Nanobody substitutions against YjbQ

The target is the secondary thiamine-phosphate synthase enzyme YjbQ from a Candidatus Bathyarchaeota archaeon.

Target sequence: MKIYGEYIKVESRKDEDLIDITDLVSKVVDRSGVSDGIVMIYTMHTTTGIVVNESEKGLTKDIVRFLSKLVPEDGEYMHHHFFREDGRMAVNAWAHLRSILVGMHTSLPISKGKIVIGTRQKVFLIDFDGPQTRSIYIQVIGI

Starting nanobody, numbered sequentially: EVQLVESGGGLVQAGGSLRLSCVASGIKFKYRVTAWYRQPPGNERDWVATIYRRHTYLADSVKGRFTVSRDNAKNTLYLQMNSLEPEDTATYYCWDNRGRIWGQGTLVTVSS

Computed backbone of the complex, before any changes:
Amino acid sequence: MKIYGEYIKVESRKDEDLIDITDLVSKVVDRSGVSDGIVMIYTMHTTTGIVVNESEKGLTKDIVRFLSKLVPEDGEYMHHHFFREDGRMAVNAWAHLRSILVGMHTSLPISKGKIVIGTRQKVFLIDFDGPQTRSIYIQVIGI
Amino acid sequence: EVQLVESGGGLVQAGGSLRLSCVASGIKFKYRVTAWYRQPPGNERDWVATIYRRHTYLADSVKGRFTVSRDNAKNTLYLQMNSLEPEDTATYYCWDNRGRIWGQGTLVTVSS
Repeated sequence: MKIYGEYIKVESRKDEDLIDITDLVSKVVDRSGVSDGIVMIYTMHTTTGIVVNESEKGLTKDIVRFLSKLVPEDGEYMHHHFFREDGRMAVNAWAHLRSILVGMHTSLPISKGKIVIGTRQKVFLIDFDGPQTRSIYIQVIGI
Repeated sequence: EVQLVESGGGLVQAGGSLRLSCVASGIKFKYRVTAWYRQPPGNERDWVATIYRRHTYLADSVKGRFTVSRDNAKNTLYLQMNSLEPEDTATYYCWDNRGRIWGQGTLVTVSS
């Protein structure tokens, strides 16, 4: 049983950004030398999320619009009434809450040294509070 | 590196108005949580206003009198101060939340 882990930096380019990280995940799996097992993809940031969905530009807009309806940017949030312990003002509650709805990780099977993923499936990092440099952790376990 | 430069301070009579400006280099205000703070003589810095994206936040003491805004093309943050009171006398500072960077400050003196 092998365990391999790696931090990856990902650049988001706009306020809400879905970034296809499928190739990054595949490369980490390749570097791990695991032929059969599981890869876990985990974001290190509470204003981002991990999802598997179709990479189609209309759907990408629909995903953002859907989450914006559920957790409006212009809502009333207690988080915005406080300063963080490091003195920075907290003004991004909607990004944290959207992160909760989407989730911070996903897992994929590995077979014959490759992730098992459908033709239309891509792994996305969603940034709700961009643009920023973001870190994800990719952990591979198997044989 | 990042620099913030405030301007527009000066002497004004009570009831008057001033507009402060903060020009940034090294960052784009469009993408940042940015704010105005003020330091009255002999006192600590107090938060005045914050702007992020389309959202503005004002301290209770300045609501209805001050407005914070931004011009993304000029990369400039503004504080419009109306109905000024002697208690508004302070050095006003521009702040970038992520970088934790202050400008040099601009002095506002409100005479009674």

Every structure and binding verdict here comes from computation rather than experiment.

Q: Binder R53, in CDR2, forms salt bridges with target D15, E16 and E73 and touches W94. Is the R53H variant predicted to bind more strongly?

A: No, far more weakly, and it cannot be placed reliably. Histidine is shorter and mostly uncharged, so it probably cannot satisfy this acidic cluster. The starting design remains the incumbent.

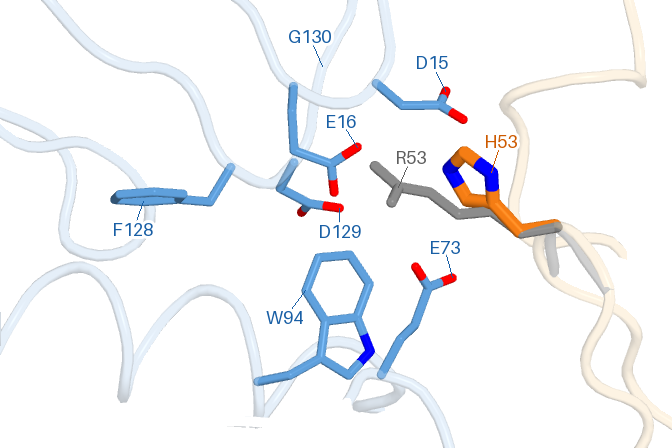
R53H overlaid on the earlier pose near target D15, E16 and E73, with the old side chain gray, the new one orange and target residues blue. These views use one predicted model apiece and draw its polar contacts as dashes; some don't hold up in repeat predictions, and the text doesn't count them.

Q: Binder Y31 in CDR1 touches target P131, while in CDR2, Y52 hydrogen-bonds to target D129 and Y57 to target H80. Is Y31Q+Y52F+Y57S a predicted gain in affinity?

A: No, modelled affinity falls sharply, leaving no dependable pose. Losing rings and hydrogen-bonding hydroxyls could explain this, but no single substitution can be blamed.

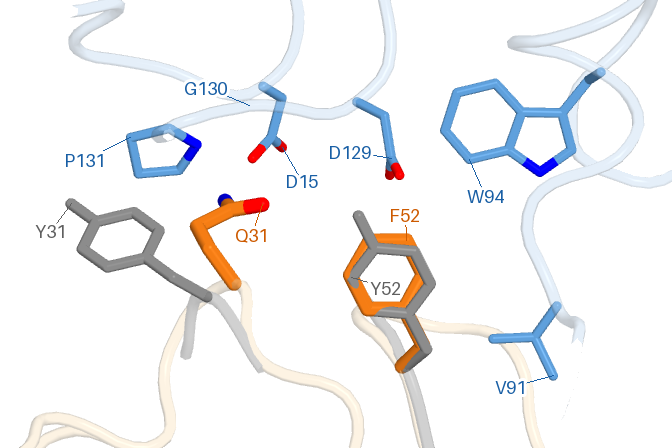
Y52F and Y31Q overlaid on the earlier pose near target W94, D129 and P131.

Q: Binder Y57 also touches target V91, and N97 in CDR3 lies against target R88 and hydrogen-bonds to the M89 backbone. Can I order Y57L+N97G without expecting to lose binding?

A: No, predicted binding drops steeply and the pose is uncertain. Neither new residue offers a side-chain hydrogen bond, a plausible shared cause.

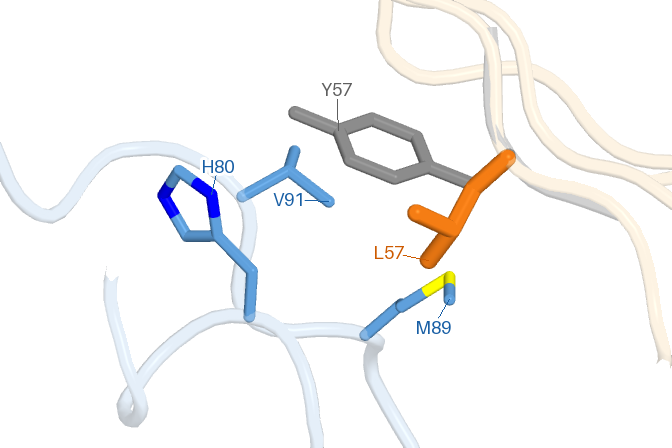
Y57L overlaid on the earlier pose near target H80, M89 and V91.

Q: Is N97L, changing only that binder neighbor of target R88 and M89, predicted to make a stronger binder?

A: No, a weaker one, without a trustworthy pose. Leucine is similar in size but nonpolar, which suggests that asparagine's amide matters.

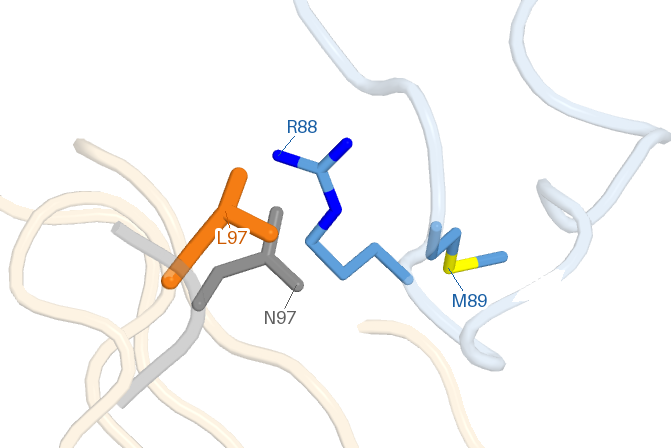
N97L beside target R88 and M89.

Q: Binder Y31 rests on target P131, and R98 in CDR3 hydrogen-bonds to that proline's backbone and touches target Q132. Does Y31I+R98Q gain modelled affinity?

A: No, it loses a great deal, and its placement is unresolved. The missing ring, the missing charge or both may be responsible.

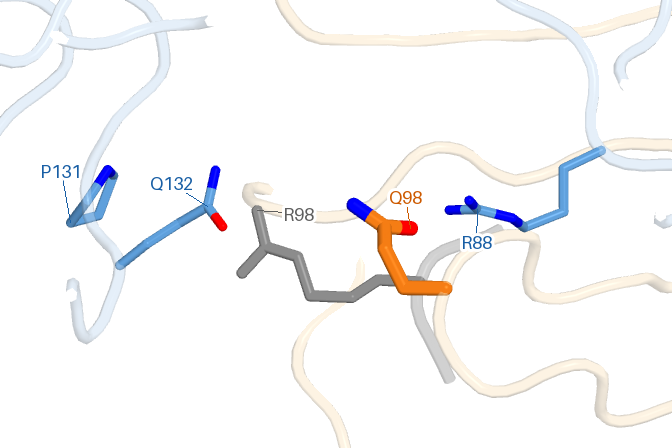
R98Q, from the paired candidate, near target R88, P131 and Q132.

Q: Can I order R98Q alone, at the binder's contact with target P131 and Q132, and expect to keep binding?

A: No, predicted binding drops, again with an uncertain pose. Arginine's reach or charge seems useful here. The loss is smaller than the pair's, suggesting that Y31I carried its own cost.

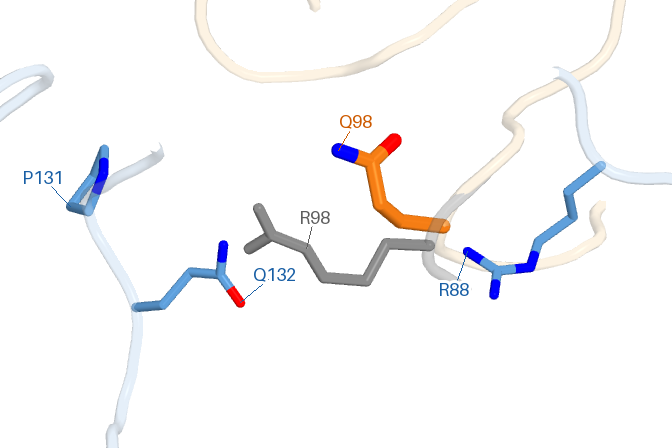
R98Q alone near target R88, P131 and Q132.

Q: Binder K30 in CDR1 has no lasting target contact, while H55 in CDR2 hydrogen-bonds to target E73 and touches D74. Is K30R+H55N predicted to be a stronger binder?

A: Yes, stronger, and it becomes the incumbent. Binder R30 takes over the salt bridge to target D15 from R53, and N55 hydrogen-bonds to the target E73 backbone. Sharing the acidic patch between arginines may help, though neither substitution is tested alone.

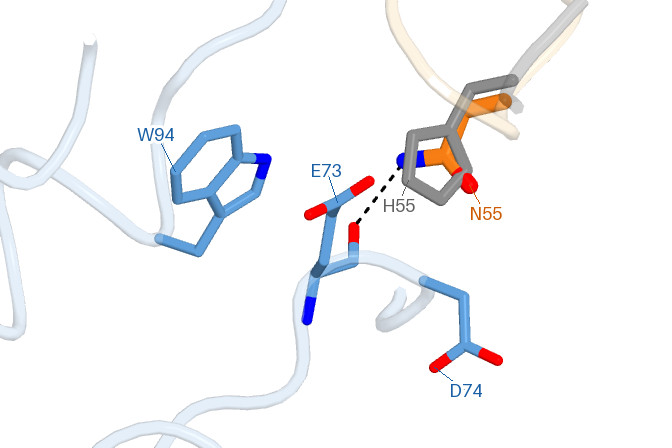
H55N near target E73, D74 and W94.

Q: Binder G99 in CDR3 makes no persistent contact. Is G99Q a predicted gain-of-affinity substitution?

A: No, computed affinity is about unchanged. Glutamine finds no steady partner either, which probably explains the indifference. The incumbent keeps glycine.

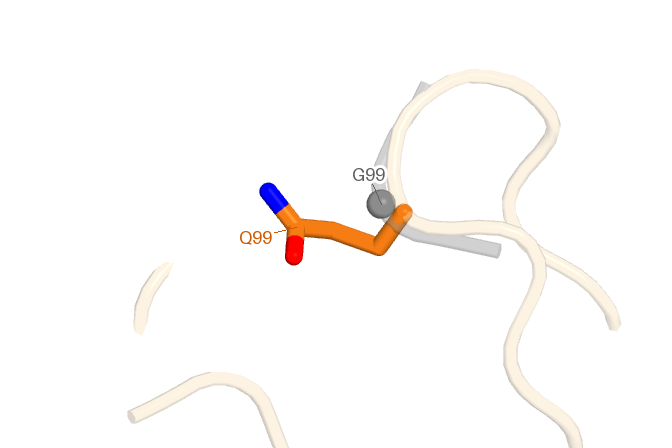
G99Q, with no target residue close enough to draw.

Q: Binder K28 in CDR1 has no steady partner, R30 pairs with target D15, and N97 meets target R88 and the M89 backbone. Can I order K28T+R30E+N97D without expecting weaker binding?

A: No, binding is predicted to drop. Binder T28 and E30 engage nothing, and D97 still touches target R88 but loses the backbone bond. Binder R100 also loses a salt bridge to target D86. Added negative charge probably suits this acidic surface poorly, though the individual effects are inseparable.

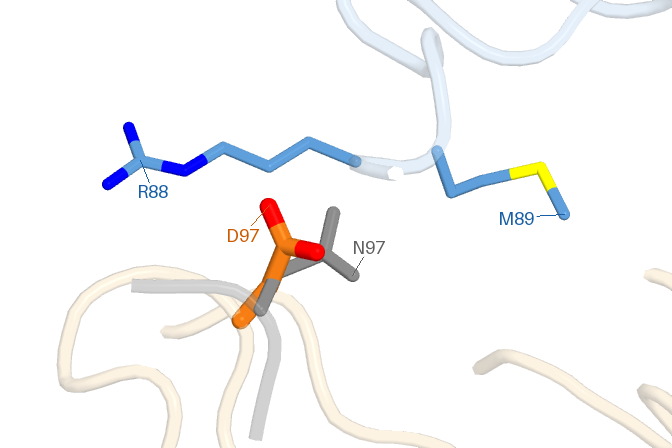
N97D beside target R88 and M89.

Q: Binder Y31 still lies against target P131. Is the Y31F variant predicted to bind more strongly?

A: No, about as well. Phenylalanine keeps the contact, so the ring appears to matter more than the hydroxyl. The incumbent is unchanged.

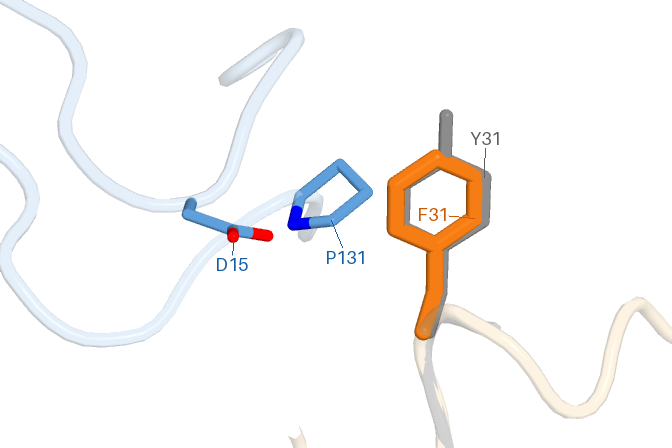
Y31F near target D15 and P131.

Q: Binder N55 hydrogen-bonds to the target E73 backbone. Does N55V raise modelled affinity?

A: No, it reduces it. Valine touches target E73 and D74, but its side chain cannot donate a hydrogen bond, the likely cost. Elsewhere, binder N97 gains contact with target M89 as binder Y57 loses it, and the salt bridge from binder R100 to target D86 disappears.

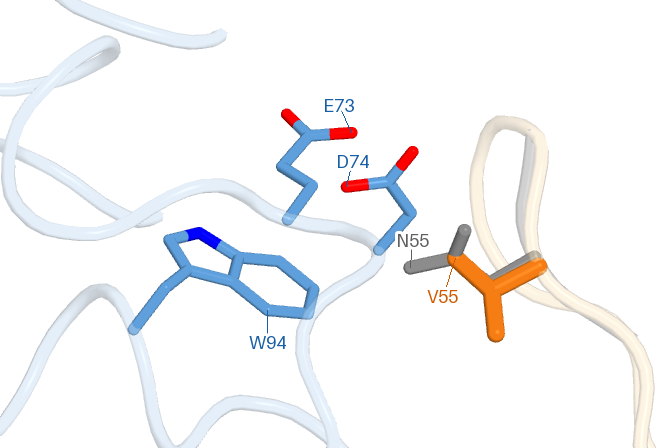
N55V near target E73, D74 and W94.

Q: Binder V33 in CDR1 touches target V91. Can I order V33P without expecting to lose binding?

A: Yes, predicted binding improves, making this the incumbent. Proline keeps the V91 contact, and a salt bridge to target D129 passes from binder R53 to R98. Proline may steady the loop, but the contacts alone do not explain the gain.

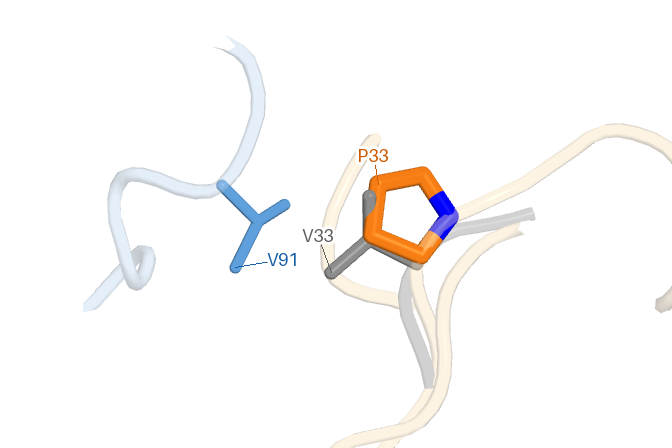
V33P beside target V91.

Q: Binder R53 pairs with target E16 and E73, R98 pairs with target D129, and R100 in CDR3 touches target D86 and R88. Is R53V+R98S+R100W predicted to be a stronger binder?

A: No, a far weaker one with no credible pose. Earlier losses at binder positions 53 and 98 make those the likely culprits, while the effect of R100W is unknown.

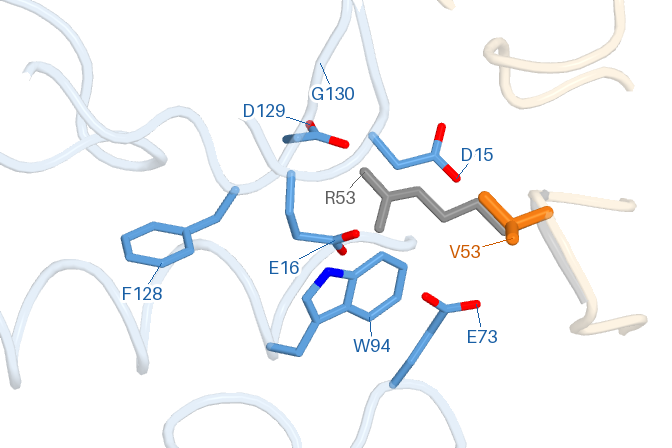
R53V overlaid on the earlier pose near target D15, E16, E73 and W94.

Q: Binder N55 bonds to the target E73 backbone, and R98 meets target D129 and Q132. Is N55D+R98G a predicted gain in affinity?

A: No, computed affinity plunges and the pose is unsettled. Aspartate brings negative charge toward target acids, and glycine cannot form a salt bridge. Either could hurt.

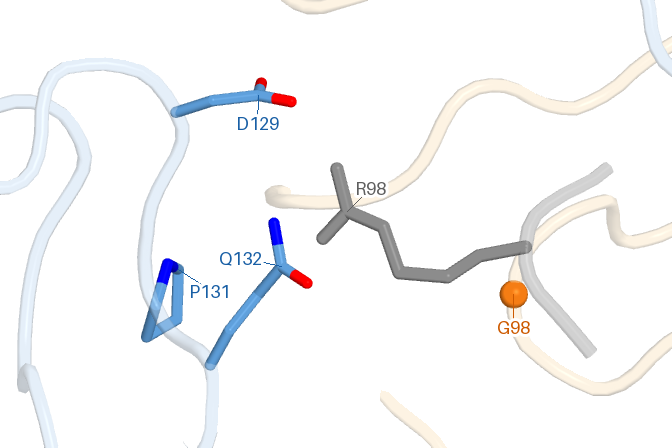
R98G overlaid on the earlier pose near target D129, P131 and Q132.

Q: Binder F29 in CDR1 has no steady contact, Y31 touches target P131, and R100 lies against target D86 and R88. Can I order F29V+Y31F+R100G and expect to retain binding?

A: Yes, predicted binding improves, and this candidate becomes the incumbent. Binder V29 stays out of contact, F31 keeps target P131, and G100 only grazes target R88. Binder W95 now meets target G87 and R88, and the binder N97 backbone bonds to R88, while binder Y57 loses target V91. Removing a bulky positive side chain beside target R88 may let CDR3 settle closer, but R100G is not tested alone.

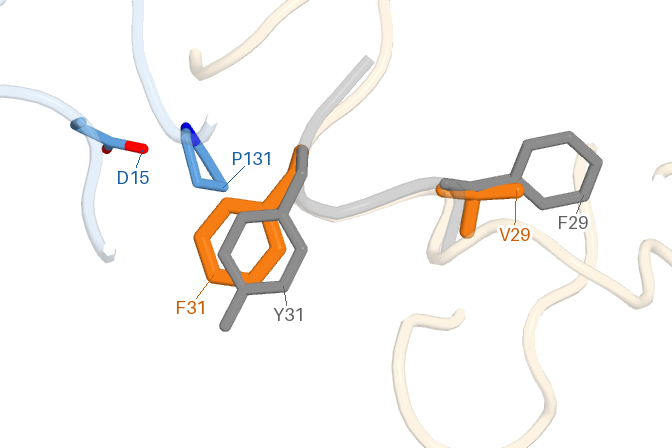
Y31F and F29V, with target D15 and P131 drawn.

The best design overall carries F29V+K30R+Y31F+V33P+H55N+R100G. It is predicted to bind far better than the start, with a confidently modelled interface.

Final sequence: EVQLVESGGGLVQAGGSLRLSCVASGIKVRFRPTAWYRQPPGNERDWVATIYRRNTYLADSVKGRFTVSRDNAKNTLYLQMNSLEPEDTATYYCWDNRGGIWGQGTLVTVSS

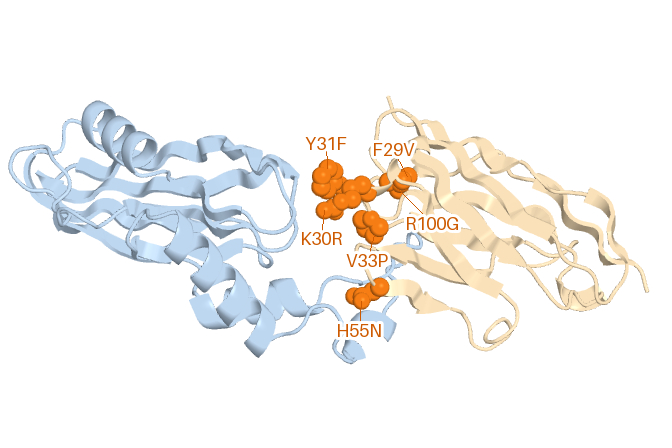
The whole final complex, with the target pale blue, the binder pale orange and side chains that differ from the start as orange spheres.

The predictions favor arginines facing the target's acids D15, E16, E73 and D129. The evidence is clearest at binder positions 53 and 98, with support from a paired change at 30. They also favor neutral hydrogen-bonding asparagines at binder 55 and 97, facing the target backbone at E73 and M89.

At binder 31, either tyrosine or phenylalanine suits target P131, and proline at 33 is preferred to valine beside target V91. Binder Y52 and Y57, which bond to target D129 and H80, seem worth keeping, although they change only in combinations. The final model also has binder W47 against target F83 and M89, and the CDR3 backbone bonding to target R88, with glycine at binder 100 possibly making room.

The predictions disfavor shortening binder R53 or R98, putting nonpolar side chains at 55 or 97 and, less certainly, adding acidic residues to the binding loops.